The target is an HMA domain-containing protein from the Terrabacteria group.

Target sequence: MSEVRFLVPGMTCGHCVNAVSTELSGVPGVETVEVDLETKTVVVHGSQINPNDLIAAVDEAGYEAVGLS

Starting nanobody, numbered sequentially along the chain: QVQLVESGGGLVQAGGSLRLSCAASGRTDSIDTMGWFRQAPGKEREIVGAIATKIPLVYYADSVRGRVTISRDYAQNTVYLQMNSLKPEDTAVYYCAASKDDDPFRWSEEGFYDYWGQGTQVTVSS

In silico complex, binder last:
């Protein structure tokens, strides 16, 4: 079980959160997407998750992941 | 037209673990959000966490983050709250709640939820 934590500052509405979460759920190894909407923090839980795939998924949803160096 | 029944509460020593269950019945196909709340003696009811029913999206309150996990059993229409590293301040009546809406910005609001269980007591002794 692994966790990857990052920010998505653009998640300012329910549709935005759902779009980002849907794309993240399609990344190999992702089991759960945890969010904190006050801080715009996302924690992705799963196994053998490639951070670059998370960056691409958030970009596909139309937003930017920050903190995934 | 949705009924929620909590179970799994009880007495546990500090540092222990407990898993609560919330069984949903009735017209559950219209439910888009499930939440766990708790009310300690003399305090207002507060969010513990919530989970979407259609996508794997979860939220946890800061007071419990890192110590709880919310999961679902889609086949059983059941939501679980796994609590670890329990503290005396976690002593409360825990309530399951369900909403027909899917607005994550409102998950901490009691008024967002349309259906509520009767609650299950969790007591953490020191």
């Amino acid at each position: 079980m692994s966790e990857v934590r990052f920010l998505v500052p653009g998640m300012t509405c329910g549709h935005c959160v759902n779009a980002v979460s849907t794309e993240l759920s399609g990344v190999p190894g992702v089991e759960t997407v945890e969010v904190d909407l006050e801080t715009k923090t996302v924690v992705v839980h799963g196994s053998q998750i490639n951070p670059n795939d998370l960056i691409a998924a958030v970009d596909e949803a139309g937003y930017e992941a920050v903190g995934l160096s | 037209q949705v009924q929620l029944v909590e179970s799994g509460g009880g007495l546990v020593q500090a540092g222990g673990s407990l898993r609560l269950s919330c069984a949903a019945s009735g017209r559950t196909d219209s439910i888009d959000t499930m939440g766990w709340f708790r009310q300690a003696p003399g305090k207002e009811r507060e969010i513990v966490g919530a989970i979407a029913t259609k996508i794997p999206l979860v939220y946890y309150a800061d007071s419990v983050r890192g110590r709880v996990t919310i999961s679902r059993d889609y086949a059983q229409n059941t939501v679980y709250l796994q609590m670890n590293s329990l503290k005396p301040e976690d002593t409360a009546v825990y309530y399951c709640a369900a909403s027909k809406d899917d607005d994550p910005f409102r998950w901490s609001e009691e008024g967002f939820y349309d259906y509520w269980g009767q609650g299950t007591q969790v007591t953490v002794s020191s």

All structures and outcomes here are computed predictions rather than measurements, and real binding may differ.

## Trial 1: Position 56

Would P56->Y in the binder's CDR2 loop help or hurt the interaction with the target? It is predicted to hurt badly. P56 rests against target S25 and forms a backbone hydrogen bond with target V33. With tyrosine, the binder has no reliable placement, perhaps because this spot needs proline's compact, rigid ring.

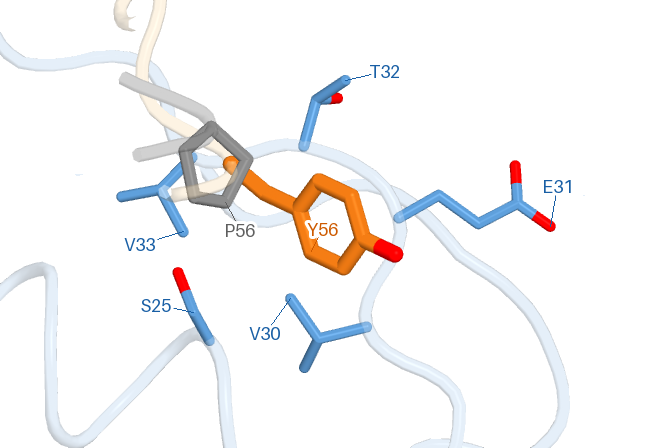
P56->Y near target S25, T32 and V33, with the old side chain gray, the new one orange and target residues blue. Each close-up shows one of several predicted models, with close polar atoms joined by dashes; the text follows the consensus of the predictions, so the two can differ.

## Trial 2: Positions 58 and 105

Is the variant with V58->W and F105->S a stronger or weaker binder than the parent sequence, our best design so far? Much weaker, by prediction. V58 lies against target T32 and E34, while F105 in CDR3 covers target M11 through G14, V17 and L37. No convincing complex forms, and either added bulk or the lost aromatic ring could be responsible.

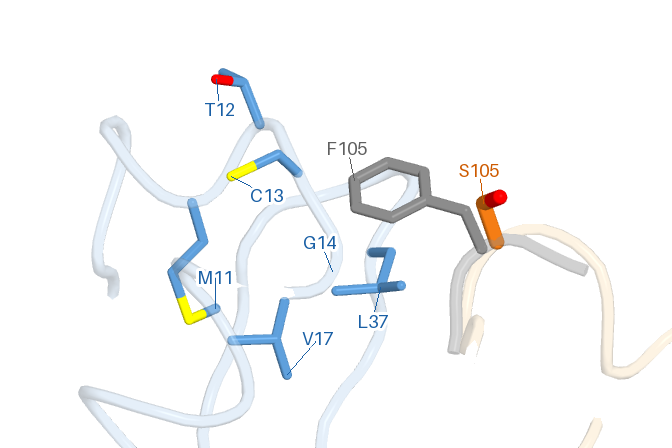
F105->S, overlaid on the earlier pose, near target M11 through G14, V17 and L37.

## Trial 3: Positions 56, 57 and 58

Is the variant with P56->A, L57->I and V58->P going to bind the target worse? Yes, far worse in the prediction, with no dependable pose. L57 touches target V17, S21, V33 and V35, and V58 pairs its backbone with target V33 and V35. Proline lacks the amide hydrogen that such pairing uses, making it a plausible culprit among the three mutations.

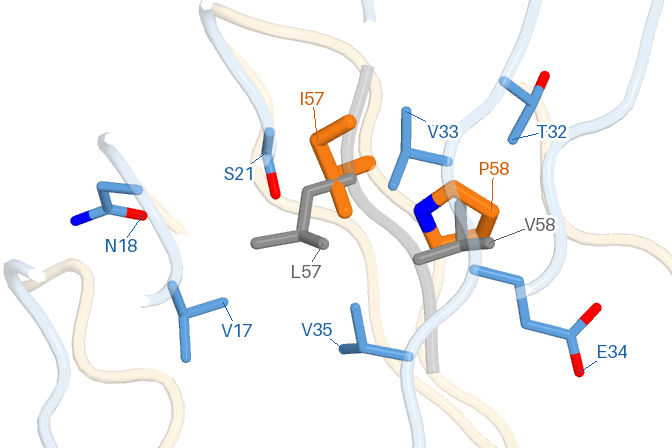
L57->I and V58->P, overlaid on the earlier pose, near target S21, V33 and V35.

## Trial 4: Positions 56, 57 and 104

Suppose P56->H, L57->Y and P104->F are introduced. What happens to binding? It is expected to weaken sharply. In the parent sequence, P56 and L57 meet the target strand at V33, and P104 sits against target G14 and V17. The variant cannot be placed with confidence, possibly because three larger rings crowd these close contacts.

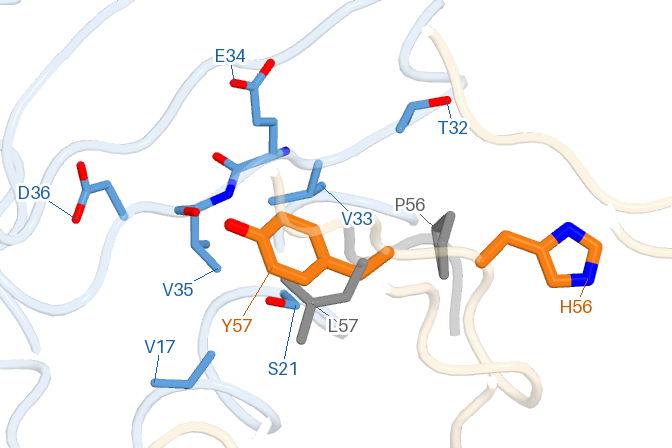
L57->Y and P56->H, overlaid on the earlier pose, near target V17, S21 and V33.

## Trial 5: Position 54

Would K54->R help or hurt? It is predicted to help, and R54 joins the parent sequence. This CDR2 mutation keeps the positive charge, but neither side chain touches the target consistently, so the contacts do not explain the gain.

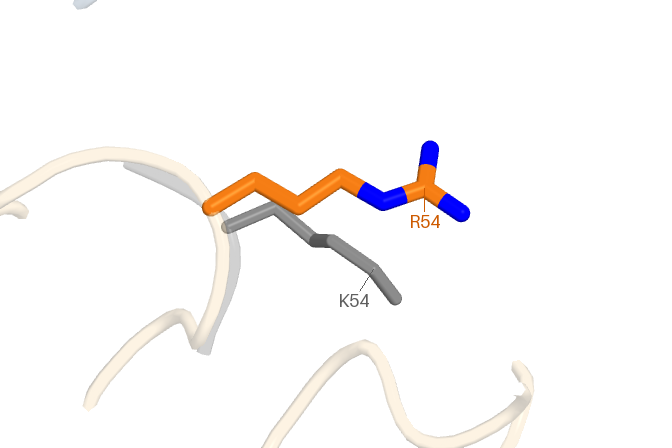
K54->R, with no target residue close enough to be drawn.

## Trial 6: Positions 57 and 102

Is the variant with L57->I and D102->K stronger or weaker than the parent sequence? Its computed binding is far weaker, and its pose is uncertain. Isoleucine shifts the branch of a side chain lying between the target's helix and strand. Lysine reverses the charge of CDR3's D102, whose backbone hydrogen-bonds to target N18. Either could do the damage.

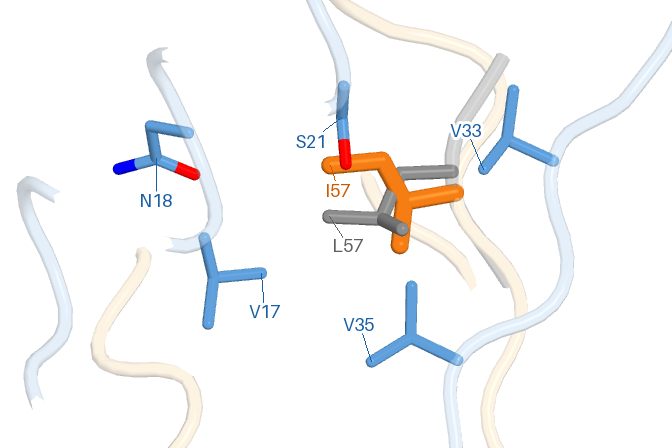
L57->I near target V17, S21, V33 and V35.

## Trial 7: Positions 55, 57 and 105

Is the variant with I55->L, L57->T and F105->Y going to bind worse? No, it is predicted to bind better, and all three mutations are kept.

Where I55 touches target S21, L55 reaches N18 and T22 on the same helix. T57 gives up some of leucine's packing but keeps target V35 and gains a hydrogen bond to target S21. Y105 stays against the target's T12 to G14 stretch and L37, adding hydrogen bonds to the backbone of T12 and C13. Nearby, binder Y59 now meets target V35, and binder D102 bonds to target N18 through its side chain instead of its backbone. The two new hydroxyls seem to suit the polar edges of this patch, though no single mutation can take the credit.

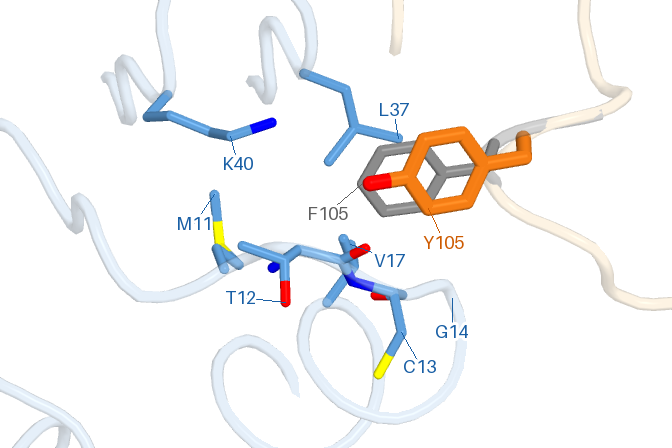
F105->Y near target T12, C13, G14 and L37.

## Trial 8: Position 104

Suppose P104->W goes into CDR3. What happens to binding? It probably weakens a great deal, according to the model. Tryptophan touches the same target residues as proline, G14 and V17, but the hydrogen bond from binder D102 to target N18 disappears. The large ring may distort the loop without finding new partners.

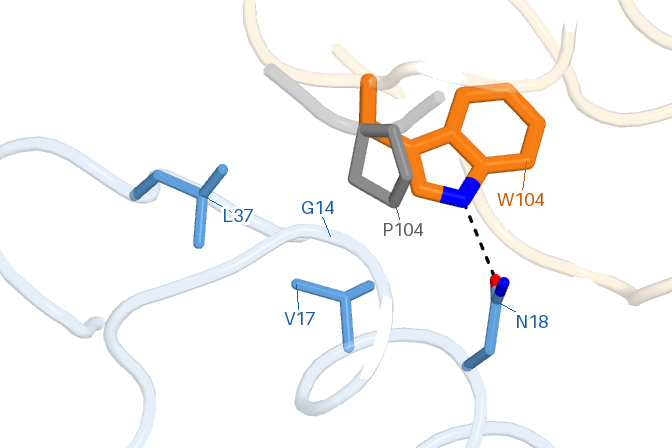
P104->W near target G14, V17, N18 and L37.

## Trial 9: Position 59

Would Y59->V in CDR2 help or hurt? It helps in the prediction, and V59 is carried forward. Both side chains contact target V35, so the differences lie around them. Binder L55 gains contact with target S21, and binder P56 with target T32 and V33. In exchange, binder T57 leaves target V35, D102 loses its side-chain bond to target N18, and Y105 loses its bond to target T12. The smaller residue may let CDR2 settle more snugly.

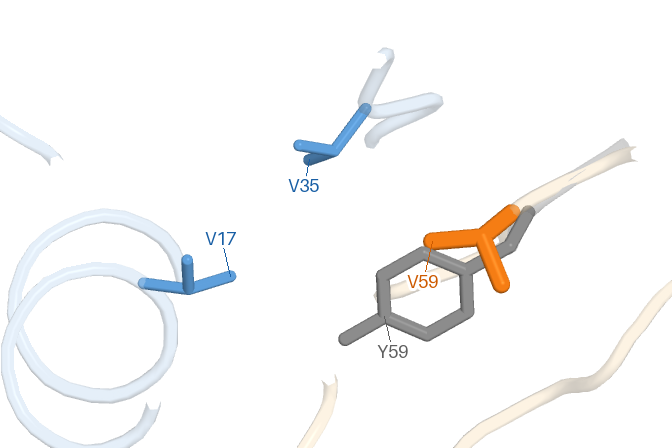
Y59->V near target V17 and V35.

## Trial 10: Position 58

Is the variant with V58->W alone stronger or weaker than the parent sequence? Far weaker, the model predicts. Valine fits against target T32 and E34, and its branched shape favors the extended backbone needed for strand pairing. Tryptophan yields no trustworthy complex, suggesting that it is a poor fit beside this strand.

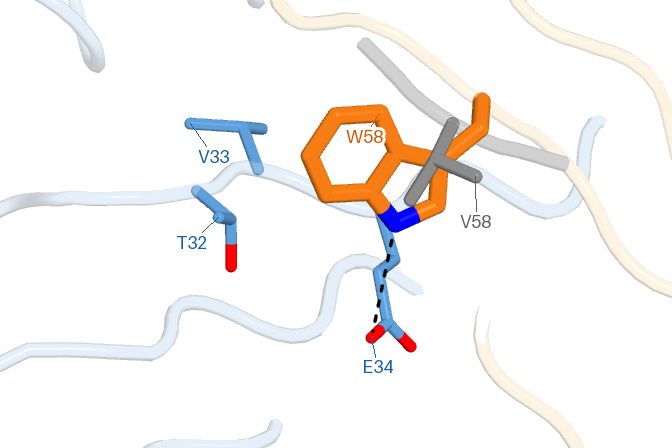
V58->W near target T32, V33 and E34.

## Trial 11: Positions 56, 57 and 107

Is the variant with P56->L, T57->I and W107->Y going to bind worse? Yes, predicted binding is much worse, and no clear pose emerges. The mutations remove the proline beside target S25 and V33, the hydroxyl bonded to target S21, and the CDR3 tryptophan resting on target L37. We cannot separate their costs.

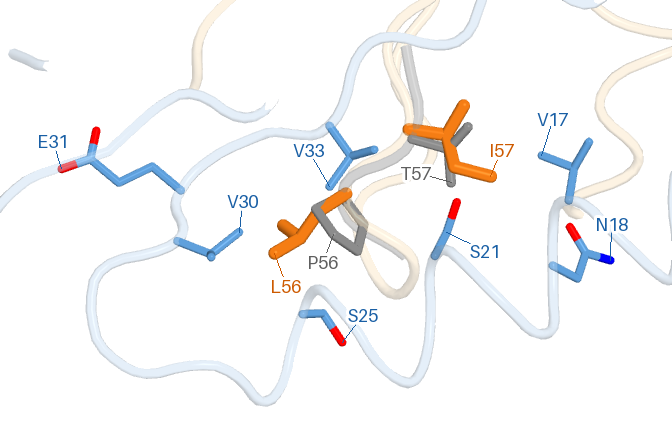
P56->L and T57->I near target S21, S25 and V33.

## Trial 12: Position 105

Suppose Y105->I is introduced. What becomes of binding? It is expected to fall steeply. In the current parent sequence, Y105 hydrogen-bonds to the backbone of target M11 and covers target T12, C13, G14, V17 and L37. Isoleucine leaves the binder's position unresolved. It is hydrophobic, but presumably lacks the reach and flat face of an aromatic ring.

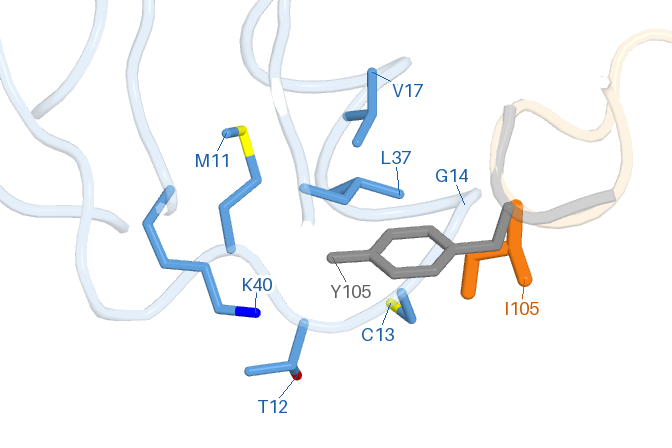
Y105->I near target M11 through G14, V17 and L37.

## Trial 13: Position 58

Would V58->M help or hurt? It greatly hurts the modelled interaction. Valine's packing against target T32 and E34 gives way to an uncertain pose. Since flexible methionine fares poorly just as bulky tryptophan does, this position seems to need a short, branched side chain.

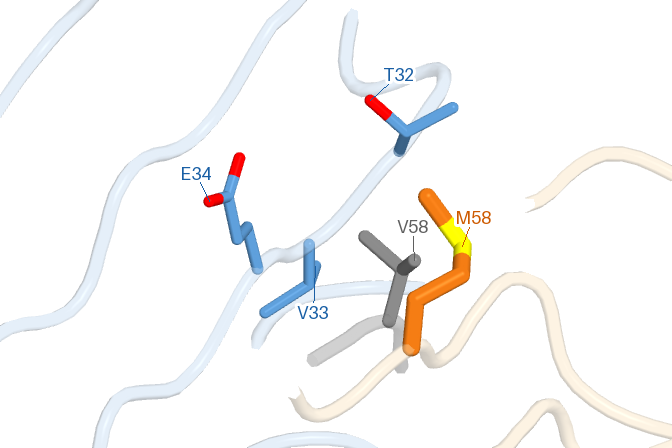
V58->M near target T32, V33 and E34.

## Trial 14: Positions 56, 58 and 102

Is the variant with P56->I, V58->Y and D102->Y stronger or weaker than the parent sequence? It is computed to be much weaker, with no settled placement. Both residues that pair with the target strand change, as does the one whose backbone bonds to target N18. The earlier single mutations make a large ring at 58 suspect, but this trial does not isolate it.

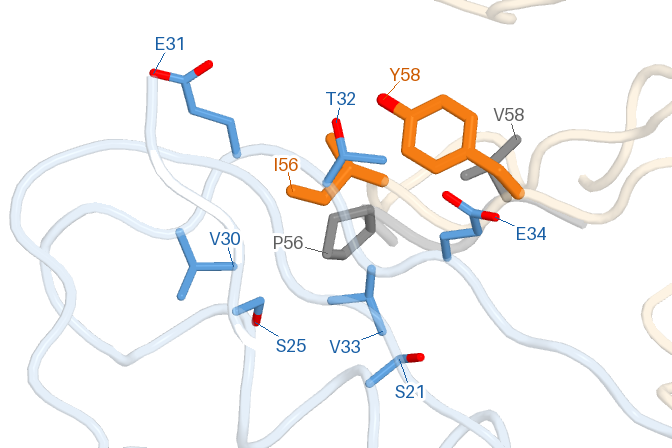
V58->Y and P56->I, overlaid on the earlier pose, near target S25, T32, V33 and E34.

## Trial 15: Position 103

Is the D103->Y variant going to bind worse? Yes, far worse by prediction. D103 only grazes target G14, yet with tyrosine the model cannot dock the binder reliably. So slight a contact does not explain the loss; aspartate may help shape CDR3.

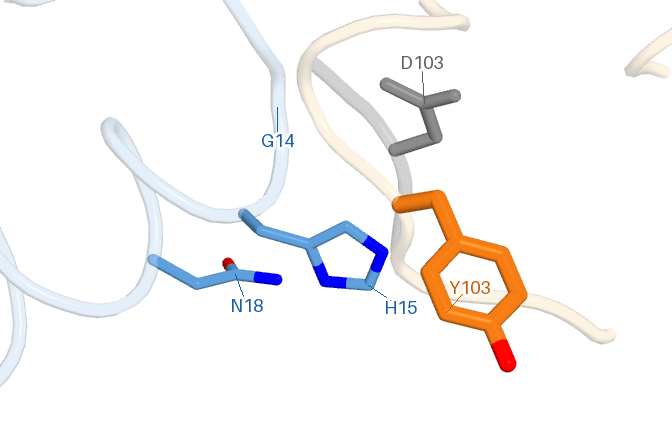
D103->Y near target G14, H15 and N18.

## Trial 16: Positions 56 and 104

Suppose P56->N and P104->D come in together. What happens to binding? It is predicted to weaken severely. P56 lies against target S25, T32 and V33, and P104 against target G14, V17 and N18. Their polar, more flexible replacements give no well-defined complex, perhaps because both nonpolar packing and loop stiffness suffer.

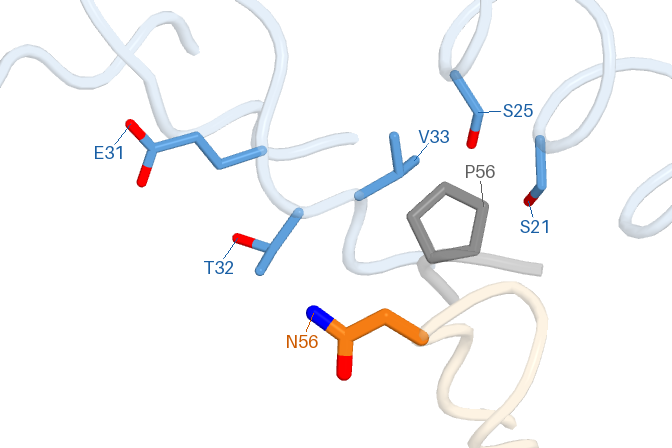
P56->N near target S25, T32 and V33.

## Trial 17: Positions 108 and 110

Would S108->K with E110->L help or hurt? The pair is predicted to help, and both enter the parent sequence. Neither CDR3 position holds a lasting contact with the target before or after, so contacts offer no explanation. Adding a positive charge and removing a negative one might suit this acidic target at a distance.

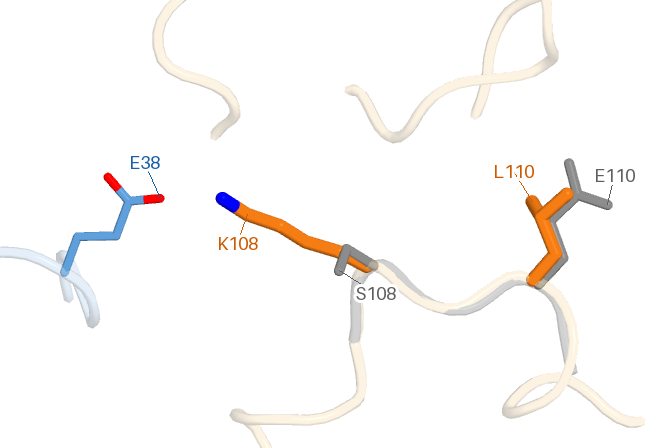
S108->K and E110->L, shown with target E38.

## Trial 18: Positions 55, 57 and 105

Is the variant with L55->G, T57->V and Y105->F stronger or weaker than the parent sequence? Much weaker in the model, which finds no secure pose. Glycine removes the side chain lying along target N18, S21 and T22. Valine lacks the hydroxyl that bonds to target S21, and phenylalanine the one that now bonds to target M11 and K40. Any of these losses could matter.

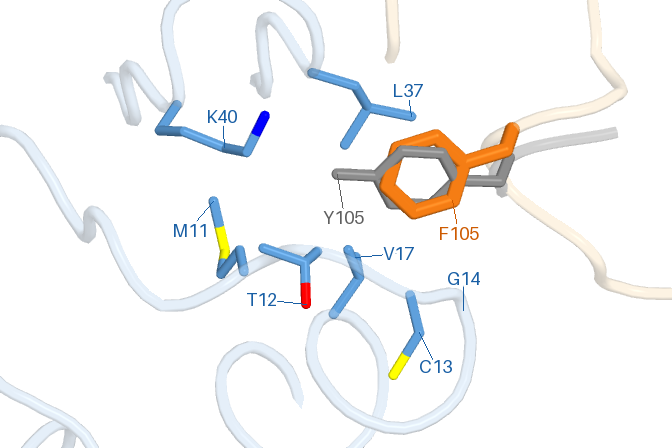
Y105->F near target M11, C13, L37 and K40.

## Trial 19: Positions 59, 105 and 108

Is the variant with V59->Y, Y105->F and K108->S going to bind worse? Yes, it is predicted to bind far worse. Y59 still touches target V35, and position 108 still has no steady partner. F105 keeps the ring's packing but loses the hydrogen bonds to target M11 and K40. Binder T57 regains target V35 while binder P56 loses target T32, partly undoing the shift in trial 9. Both that shift and the missing hydroxyl may contribute.

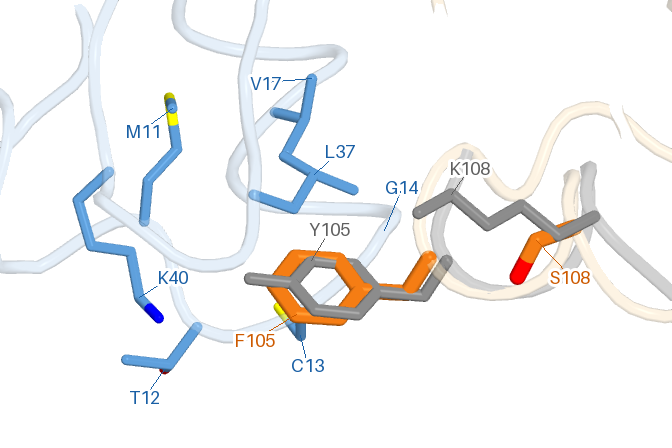
Y105->F and K108->S, shown with target M11 through G14, L37 and K40.

## The resulting design

The best design is the one from trial 17, with predicted binding far better than at the start. It carries K54->R, I55->L, L57->T, Y59->V, F105->Y, S108->K and E110->L.

Final sequence: QVQLVESGGGLVQAGGSLRLSCAASGRTDSIDTMGWFRQAPGKEREIVGAIATRLPTVVYADSVRGRVTISRDYAQNTVYLQMNSLKPEDTAVYYCAASKDDDPYRWKELGFYDYWGQGTQVTVSS

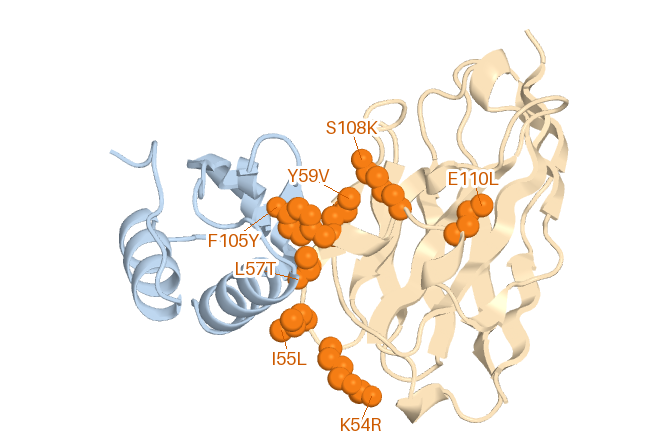
The whole final complex, with the target pale blue, the binder pale orange and side chains that differ from the start as orange spheres.

## What does this target want from a binder?

The predictions favor a compact CDR2 that pairs its backbone with target V33 and V35. That means proline at binder position 56, valine at 58, and valine over tyrosine at 59. Against the target helix they favor a nonpolar L55 and a small hydroxyl at 57 for target S21, although these arrive together with Y105. The framework adds Y60 against target E34, and R65 in salt bridges with target E34 and D36.

In CDR3, they favor an aromatic ring at 105, preferably tyrosine, which covers the target loop around C13 and bonds to target M11 and K40. A compact P104 fits against the target helix, beside D103 and the backbone bond from D102 to target N18. Outside the direct contacts, they favor R54 and the K108 and L110 pair, for reasons that remain uncertain.

The clearest things to avoid, each predicted to be costly on its own, are tyrosine at 56 or 103, tryptophan or methionine at 58, tryptophan at 104 and isoleucine at 105. Where a small side chain already fits this target closely, the predictions favor keeping it small.